Researcher: What is the target, and where is the site?

Modeller: It is the EIIA component of an ascorbate-specific phosphotransferase system from the Terrabacteria group. The site consists mostly of helices and loops.

Researcher: The target sequence is: MEEIIAEDGIQVGCTADSWEEAIRIAAQPLRARDSIEPSYVQRMIDAVNTLGPYIVMMPGLAMAHAAPGSDVLVSDLSLAKFDRPVDFGSDKGPVEIVMCLACKDREAHIARLSRIAEKLMDDSFLGRMLACTTTTGLYELING

The starting antibody Fv, numbered sequentially along each chain, is: VH: EVTLKESGPALVKPTQTLTLTCTFSGFSFSSSRMNIGWIRQPPGKALEWLANIRRADRKVYNPSLKNRLTISKDTSKNQVVLTMTNMDPVDTATYYCARMGILPMSVWGQGTMVTVSS VL: DIQMTQSPSSLSASVGDRVTITCLASEDIHKYLAWYQQKPGKAPKLLIYAASKLKSGVPSRFSGSGSGTDYTLTISSLQPEDFATYYCQQYFDYPLTFGGGTKVEIK

Structure prediction before any mutation:
């Protein structure tokens, strides 16, 4: 069973002064392992500026992403947990979890997205993620 | 545990080509965490970044030295090699290799001193 | 290219003193800033990453702060083993660049 998010793709204890900074922080593991070019991070930010905060999927959680492009080298997923809520200007309110999704093509992420979506259908799952204080604990929760 | 060690000549004559080798263990070239860089430090001076070799053989160089630098890997020996052409006495420095991952340069070699003189 | 201006270039301090070192970036580096400690004859050692996060095993008297272009390393109570040269480094974009260093010396 492949993991949803690698442990080194998970961050806790993050702080951001803006939603743009939050996206950059959440994307750092993908930059660090060369899954994406820096231009993909800017494209995610640009998408929010153009389309609004559509990436806020539920109260407390956003999934930053942009269309597939040549600046995605490997399909990958990361997650950052913030100590204070980050305001994206969404009707769903601020978020404490920002995930970053990068896909080489539209089909590359369906299985991973389906697995995380199934976990998020459990009303208690987001609350359990918010209660985790270590990367290892959050990793085990997400991938368990 | 990841470890790094630099090796190469201690003395190089002006105009010669310097070849430095970074040998590492506890990490493989097939790992998504492959990101090795070279940094130098002239005696009593600041650190200067030279080059990185990253996942999928991607390479980036200090633009002021790009024409003189080549970075490569030898997967059979777990080595990263830096070549610097046309050495000059101003290139006298301690040369370090370091591993980057999610953290910036978190593991450094001990460094190797290279003196350039006639 | 992002230039890092570090100040002061040197300072003299006594054991127990609070020491503050600053680092200015020529453009916003979005907290992609590291601090390193280097003792004579040794390789640099990573202390702080992401502007404020302590690397595992680093004593809690070290702290980092800042955002945008302005960053600070603080040693709350200087110890004898802290006399060293300190470097900031941005890793927001290539080329990677270091500050000029701050030598902390015994008063």
């Amino acid at each position: 069973m492949e993991e949803i998010i690698a442990e080194d793709g998970i961050q806790v204890g993050c702080t951001a002064d803006s939603w743009e900074e939050a996206i950059r922080i959440a994307a750092q593991p993908l930059r660090a392992r060369d899954s994406i070019e820096p231009s993909y991070v800017q494209r995610m930010i640009d998408a929010v500026n153009t389309l609004g905060p559509y990436i806020v999927m539920m109260p407390g959680l956003a999934m930053a992403h942009a269309a597939p492009g040549s600046d995605v080298l490997v399909s990958d997923l990361s997650l950052a947990k913030f100590d204070r809520p980050v305001d994206f200007g969404s009707d769903k309110g601020p978020v404490e979890i920002v995930m970053c999704l990068a896909c080489k093509d539209r089909e590359a992420h369906i299985a991973r997205l389906s697995r995380i979506a199934e976990k998020l259908m459990d009303d208690s799952f987001l609350g359990r993620m918010l209660a985790c204080t270590t990367t290892t604990g959050l990793y085990e929760l997400i991938n368990g | 545990e990841v470890t790094l060690k630099e090796s190469g000549p201690a003395l190089v004559k002006p105009t010669q080509t310097l070849t430095l080798t970074c040998t590492f263990s506890g990490f493989s070239f097939s790992s998504s965490r492959m990101n090795i860089g070279w940094i130098r430090q002239p005696p009593g001076k600041a650190l200067e970044w030279l080059a990185n070799i990253r996942r999928a053989d991607r390479k980036v160089y200090n633009p002021s030295l790009k024409n003189r630098l080549t970075i490569s890997k030898d997967t059979s020996k777990n080595q990263v090699v830096l070549t610097m052409t046309n050495m000059d006495p101003v290139d006298t420095a301690t040369y370090y290799c370091a591993r980057m991952g999610i953290l910036p340069m978190s593991v450094w070699g001990q460094g190797t001193m290279v003196t350039v003189s006639s | 290219d992002i230039q890092m201006t570090q100040s002061p270039s040197s300072l003299s301090a006594s054991v127990g003193d609070r020491v503050t070192i600053t680092c200015l970036a020529s453009e916003d580096i979005h907290k992609y800033l590291a601090w390193y400690q280097q003792k004579p004859g040794k390789a640099p050692k990573l202390l702080i990453y992401a502007a404020s996060k302590l690397k595992s095993g680093v004593p809690s008297r070290f702290s980092g702060s800042g955002s945008g272009t302005d960053y600070t390393l603080t040693i709350s109570s200087l110890q004898p083993e802290d006399f060293a040269t300190y470097y900031c480094q941005q890793y927001f974009d290539y080329p990677l660049t270091f500050g000029g260093g701050t030598k902390v010396e015994i008063k």

Modeller: All structures and binding effects here are computed predictions, not measurements.

Researcher: The first round changes heavy-chain R to D at position 55 and light-chain H to D at position 30. Is that bad news for binding?

Modeller: Yes, predicted binding is weaker. Neither design has a reliable pose, so contacts cannot explain why. The start remains the baseline, the best design so far, on which each round builds.

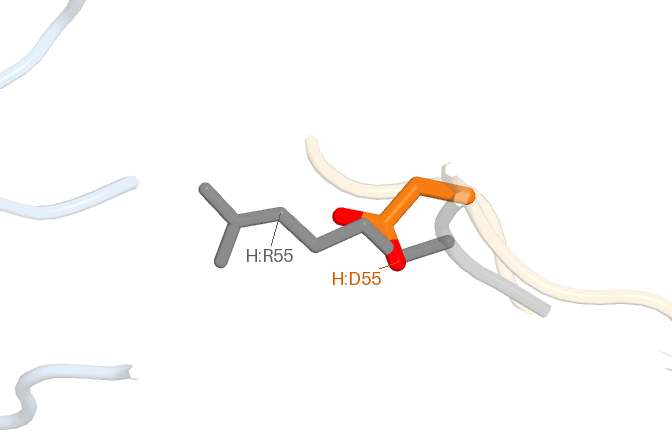
Heavy-chain R to D at position 55, old side chain gray and new orange, with no target residue (otherwise blue) near enough to draw. Throughout, dashed lines are the polar contacts of just the one model drawn; the description keeps to bonds found in a majority of the models.

Researcher: What affinity change is expected from heavy-chain S to T at position 32 with light-chain Y to R at position 32?

Modeller: A decrease, so both are dropped. There is still no trustworthy pose to interpret.

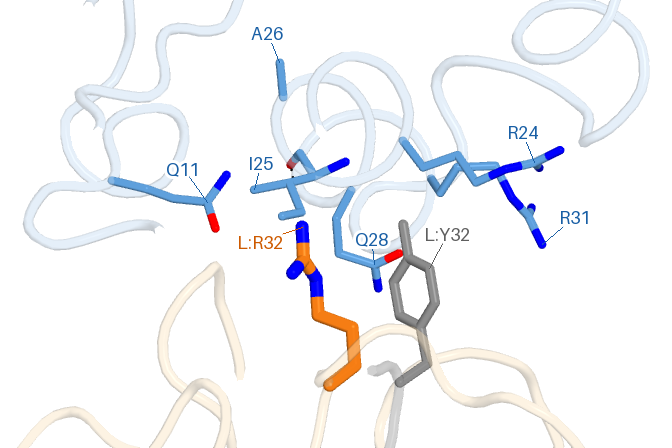
Light-chain Y to R at position 32, with target R24, Q28 and R31.

Researcher: Can heavy-chain R to G at position 33 out-bind the baseline?

Modeller: No, the prediction is roughly a tie. Removing this long, positive side chain leaves the pose uncertain, and the baseline stands.

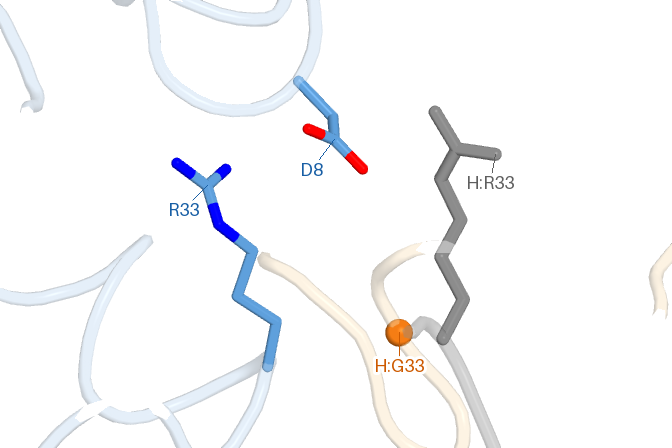
Heavy-chain R to G at position 33, with target D8 and R33.

Researcher: How does binding shift, if at all, with heavy-chain I to M at position 102?

Modeller: It shifts upward in the prediction. A credible pose appears, with this CDR-H3 methionine against target Q28, P29 and A32. Its flexible, unbranched chain may fit that helical surface better than branched isoleucine. It joins the baseline.

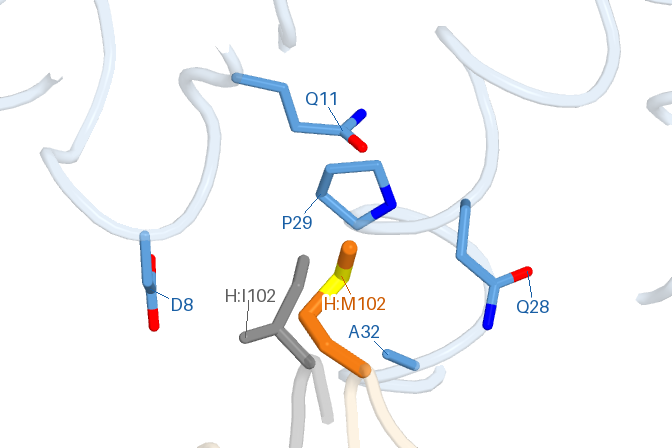
Heavy-chain I to M at position 102, with target Q28, P29 and A32.

Researcher: True or false: heavy-chain R to K at position 55 with light-chain F to Y at position 92 would favor binding.

Modeller: False; predicted binding is far worse. In the baseline, heavy-chain R55 in CDR-H2 hydrogen-bonds to target S35 and the backbone of target R33, and rests against target D34 and V74. The backbone of light-chain F92 bonds to target R31. The variant has no dependable pose. Lysine may be unable to reproduce arginine's spread of hydrogen bonds, but either replacement could be responsible.

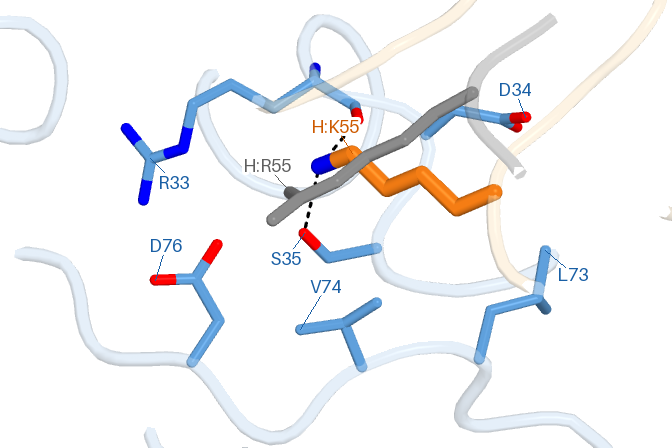
Heavy-chain R to K at position 55, with target R33, D34, S35 and V74.

Researcher: After heavy-chain M to F at position 102, does the binder attach better?

Modeller: No, it is predicted to attach far less well. The packing against target Q28, P29 and A32 gives way to an uncertain pose. A rigid ring, like isoleucine's branch, may fit poorly where methionine can bend. Methionine stays.

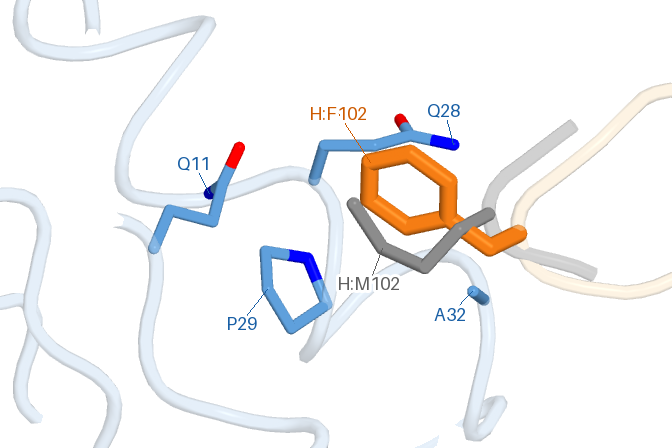
Heavy-chain M to F at position 102, with target Q28, P29 and A32.

Researcher: Is heavy-chain R to G at position 54 bad news?

Modeller: Yes, very bad for predicted binding. This CDR-H2 arginine forms salt bridges with target D34 and E37. Glycine offers those acidic loop residues neither charge nor reach, which probably explains why no clear pose remains.

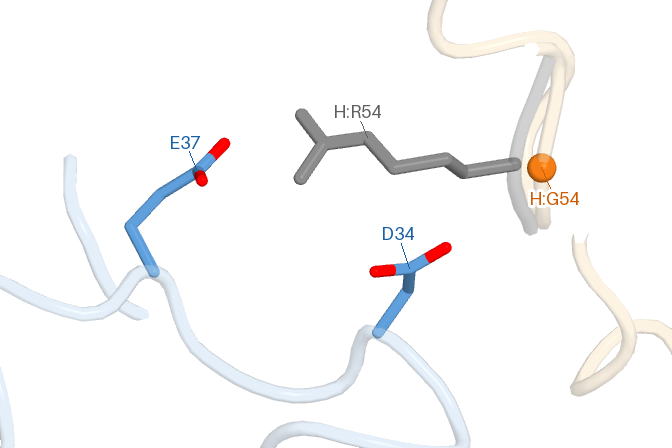
Heavy-chain R to G at position 54, with target D34 and E37.

Researcher: What is the expected affinity change for heavy-chain N to L at position 35?

Modeller: A large decrease. This CDR-H1 asparagine only grazes target D34, yet leucine leaves the pose unresolved. So slight a contact explains little, though a hydrophobic group may sit badly beside a carboxylate.

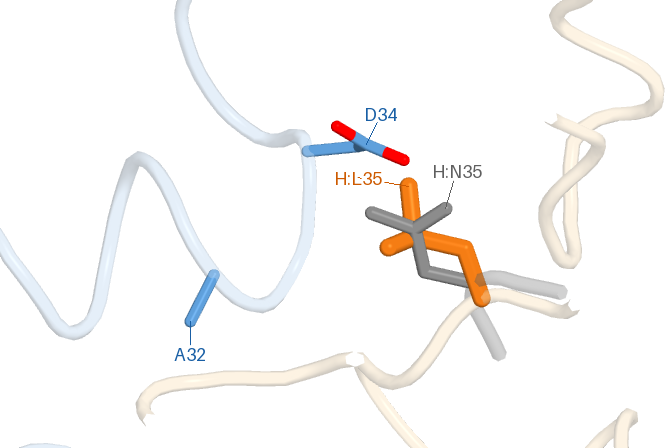
Heavy-chain N to L at position 35, with target A32 and D34.

Researcher: Can heavy-chain R to Y at position 54 out-bind the baseline?

Modeller: No, it is predicted to fall far short, with no reliable pose. Tyrosine has bulk but cannot form the salt bridges to target D34 and E37. Together with glycine, it suggests that filling the space is not enough.

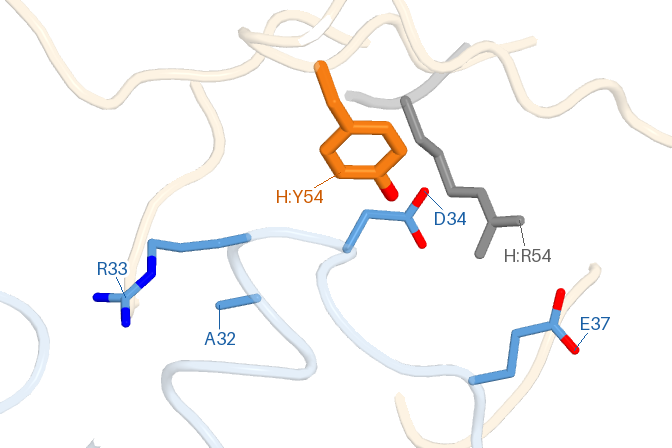
Heavy-chain R to Y at position 54, with target D34 and E37.

Researcher: Which way, if any, does binding shift with heavy-chain M to K at position 100?

Modeller: Sharply upward, as modelled. Methionine has no lasting target contact here, whereas lysine hydrogen-bonds from CDR-H3 to the backbone of target A32. Its positive tip plausibly suits a carbonyl near a helix end.

Elsewhere, heavy-chain N35 gains a hydrogen bond to target D34, and heavy-chain R58 one to the backbone of target S70. Heavy-chain M102 trades target Q28 and P29 for D8, and light-chain K31 loses its salt bridge to target E21. The replacement enters the baseline.

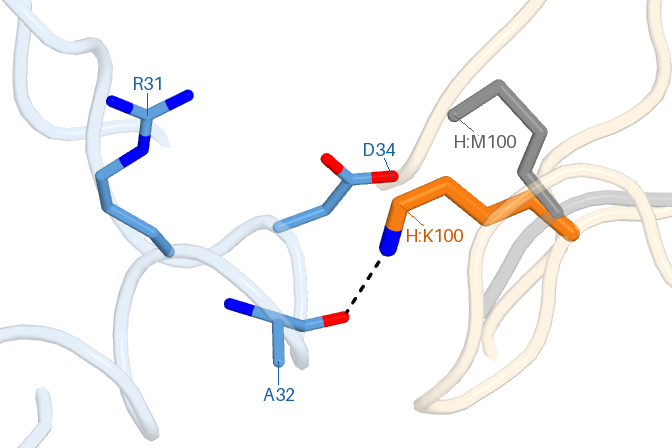
Heavy-chain M to K at position 100, with target R31, A32 and D34.

Researcher: True or false: heavy-chain R to V at position 33 with light-chain Y to E at position 32 would favor binding.

Modeller: True, by prediction. Valine keeps the packing against target R33 without placing a positive charge beside it. In CDR-L1, tyrosine's packing against target Q28 and R31 becomes a glutamate salt bridge to R31. Heavy-chain R58 also gains a bond to the backbone of target V72, while light-chain Y91 loses its backbone bond to target R31. Both replacements seem to suit the target's arginines, though neither can be credited alone. Both carry forward.

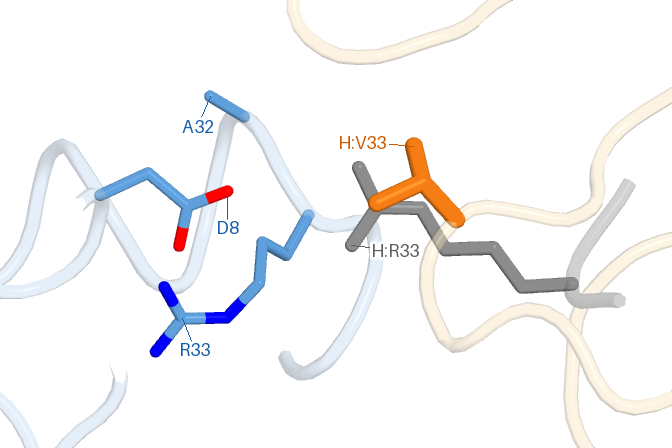
Heavy-chain R to V at position 33, with target D8, A32 and R33.

Researcher: Does the binder attach better after heavy-chain V to Y at position 33?

Modeller: No, modelled attachment is far weaker. Tyrosine keeps valine's contact with target R33 and adds target D8. Despite some gains elsewhere, heavy-chain R54 and R55 lose packing against target L73 and D34 respectively, and heavy-chain R58 loses its bond to target S70. The ring may nudge CDR-H2 out of place.

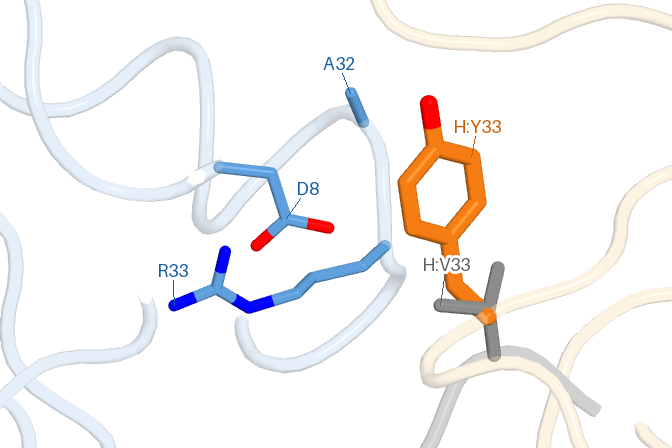
Heavy-chain V to Y at position 33, with target D8, A32 and R33.

Researcher: Is heavy-chain V to Q at position 33 with heavy-chain R to H at position 54 bad news?

Modeller: Yes, computed binding drops steeply. Glutamine gives up target R33 and merely brushes target D8. Histidine still touches target D34, but the salt bridges to D34 and E37 disappear, and heavy-chain R55 loses its bonds to target R33 and S35. Heavy-chain R58 picks up target E37, apparently without compensating. This fits a need for arginine at position 54, although the two effects are not separated.

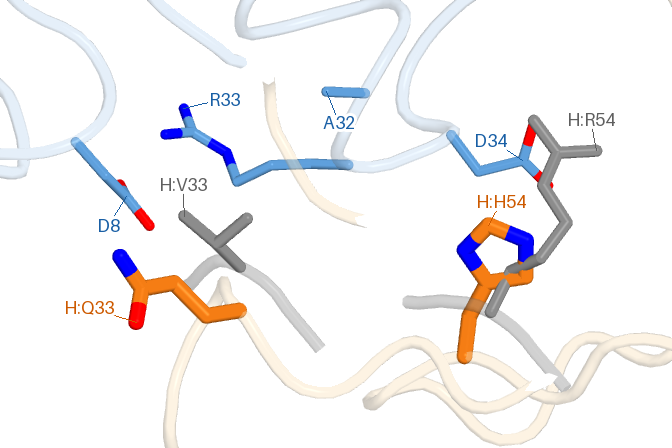
Heavy-chain V to Q at position 33 and R to H at position 54, with target D8, R33 and D34.

Researcher: What affinity change is expected for heavy-chain N to Q at position 35?

Modeller: A large decrease. The longer amide bonds to the backbone of target A32 instead of to target D34, and the pose shifts. Heavy-chain R54 loses target E37 and L73, and heavy-chain R55 its bond to the backbone of target R33. Taken with leucine, this suggests both length and polarity matter.

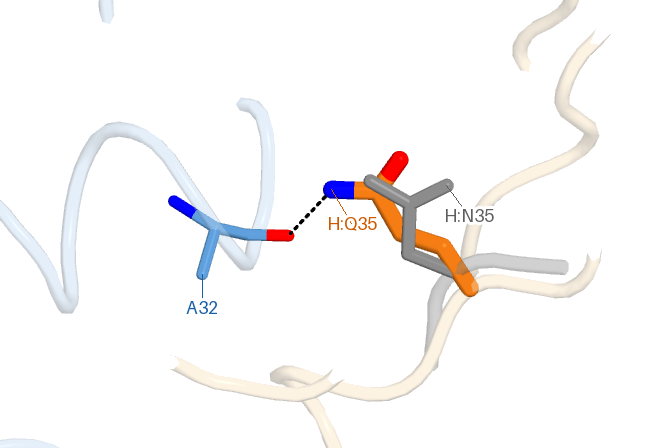
Heavy-chain N to Q at position 35, with target A32.

Researcher: Can heavy-chain S to G at position 32 with light-chain F to W at position 92 out-bind the baseline?

Modeller: No, it falls far short in the prediction. Glycine loses serine's faint contact with target R33. In CDR-L3, tryptophan keeps the backbone bond to target R31 and contact with target P38, and adds packing against R31. However, heavy-chain K100 loses its bond to target A32, and light-chain H30 leaves target R24. Either added bulk or a looser loop could be the cause.

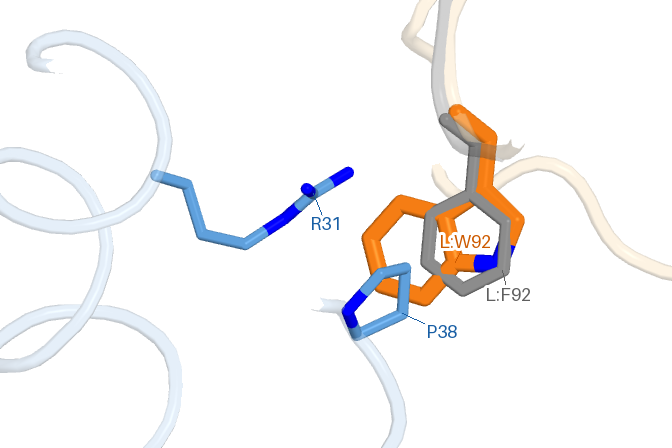
Light-chain F to W at position 92, with target R31 and P38.

Researcher: Which design ranks best overall?

Modeller: The one carrying heavy-chain V33, K100 and M102 with light-chain E32. It has a confidently modelled interface and far better predicted binding than the start.

Its sequence is: VH: EVTLKESGPALVKPTQTLTLTCTFSGFSFSSSVMNIGWIRQPPGKALEWLANIRRADRKVYNPSLKNRLTISKDTSKNQVVLTMTNMDPVDTATYYCARKGMLPMSVWGQGTMVTVSS VL: DIQMTQSPSSLSASVGDRVTITCLASEDIHKELAWYQQKPGKAPKLLIYAASKLKSGVPSRFSGSGSGTDYTLTISSLQPEDFATYYCQQYFDYPLTFGGGTKVEIK

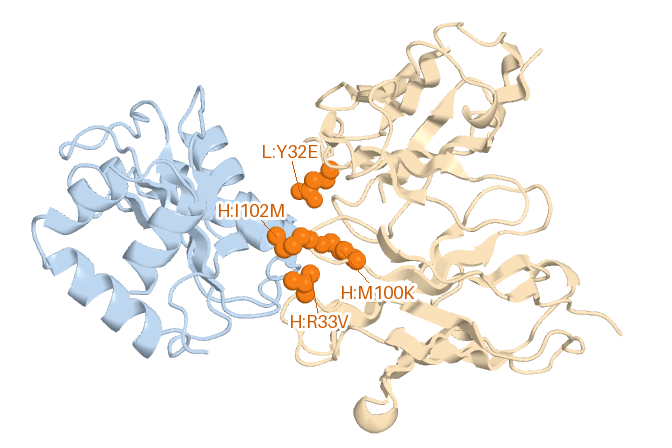
The final complex, target pale blue and binder pale orange, with side chains that differ from the start as orange spheres.

Researcher: What does this target want from a binder?

Modeller: The predictions favor heavy-chain arginines along the target's loops: R54 pairing with target D34 and E37, R55 bonding to target S35, and R58 reaching the backbone of target S70 and V72. They also favor a short amide at heavy-chain 35 for target D34, lysine at heavy-chain 100 for the backbone of target A32, and flexible methionine at heavy-chain 102.

Facing target R33 and R31, they prefer small, neutral heavy-chain V33 together with acidic light-chain E32, while light-chain F92 covers target P38. They disfavor losing the charge at heavy-chain 54, rings at heavy-chain 33 or 102, and a longer or hydrophobic side chain at heavy-chain 35. Extra local contact appears to be a poor trade when it disturbs the surrounding hydrogen bonds.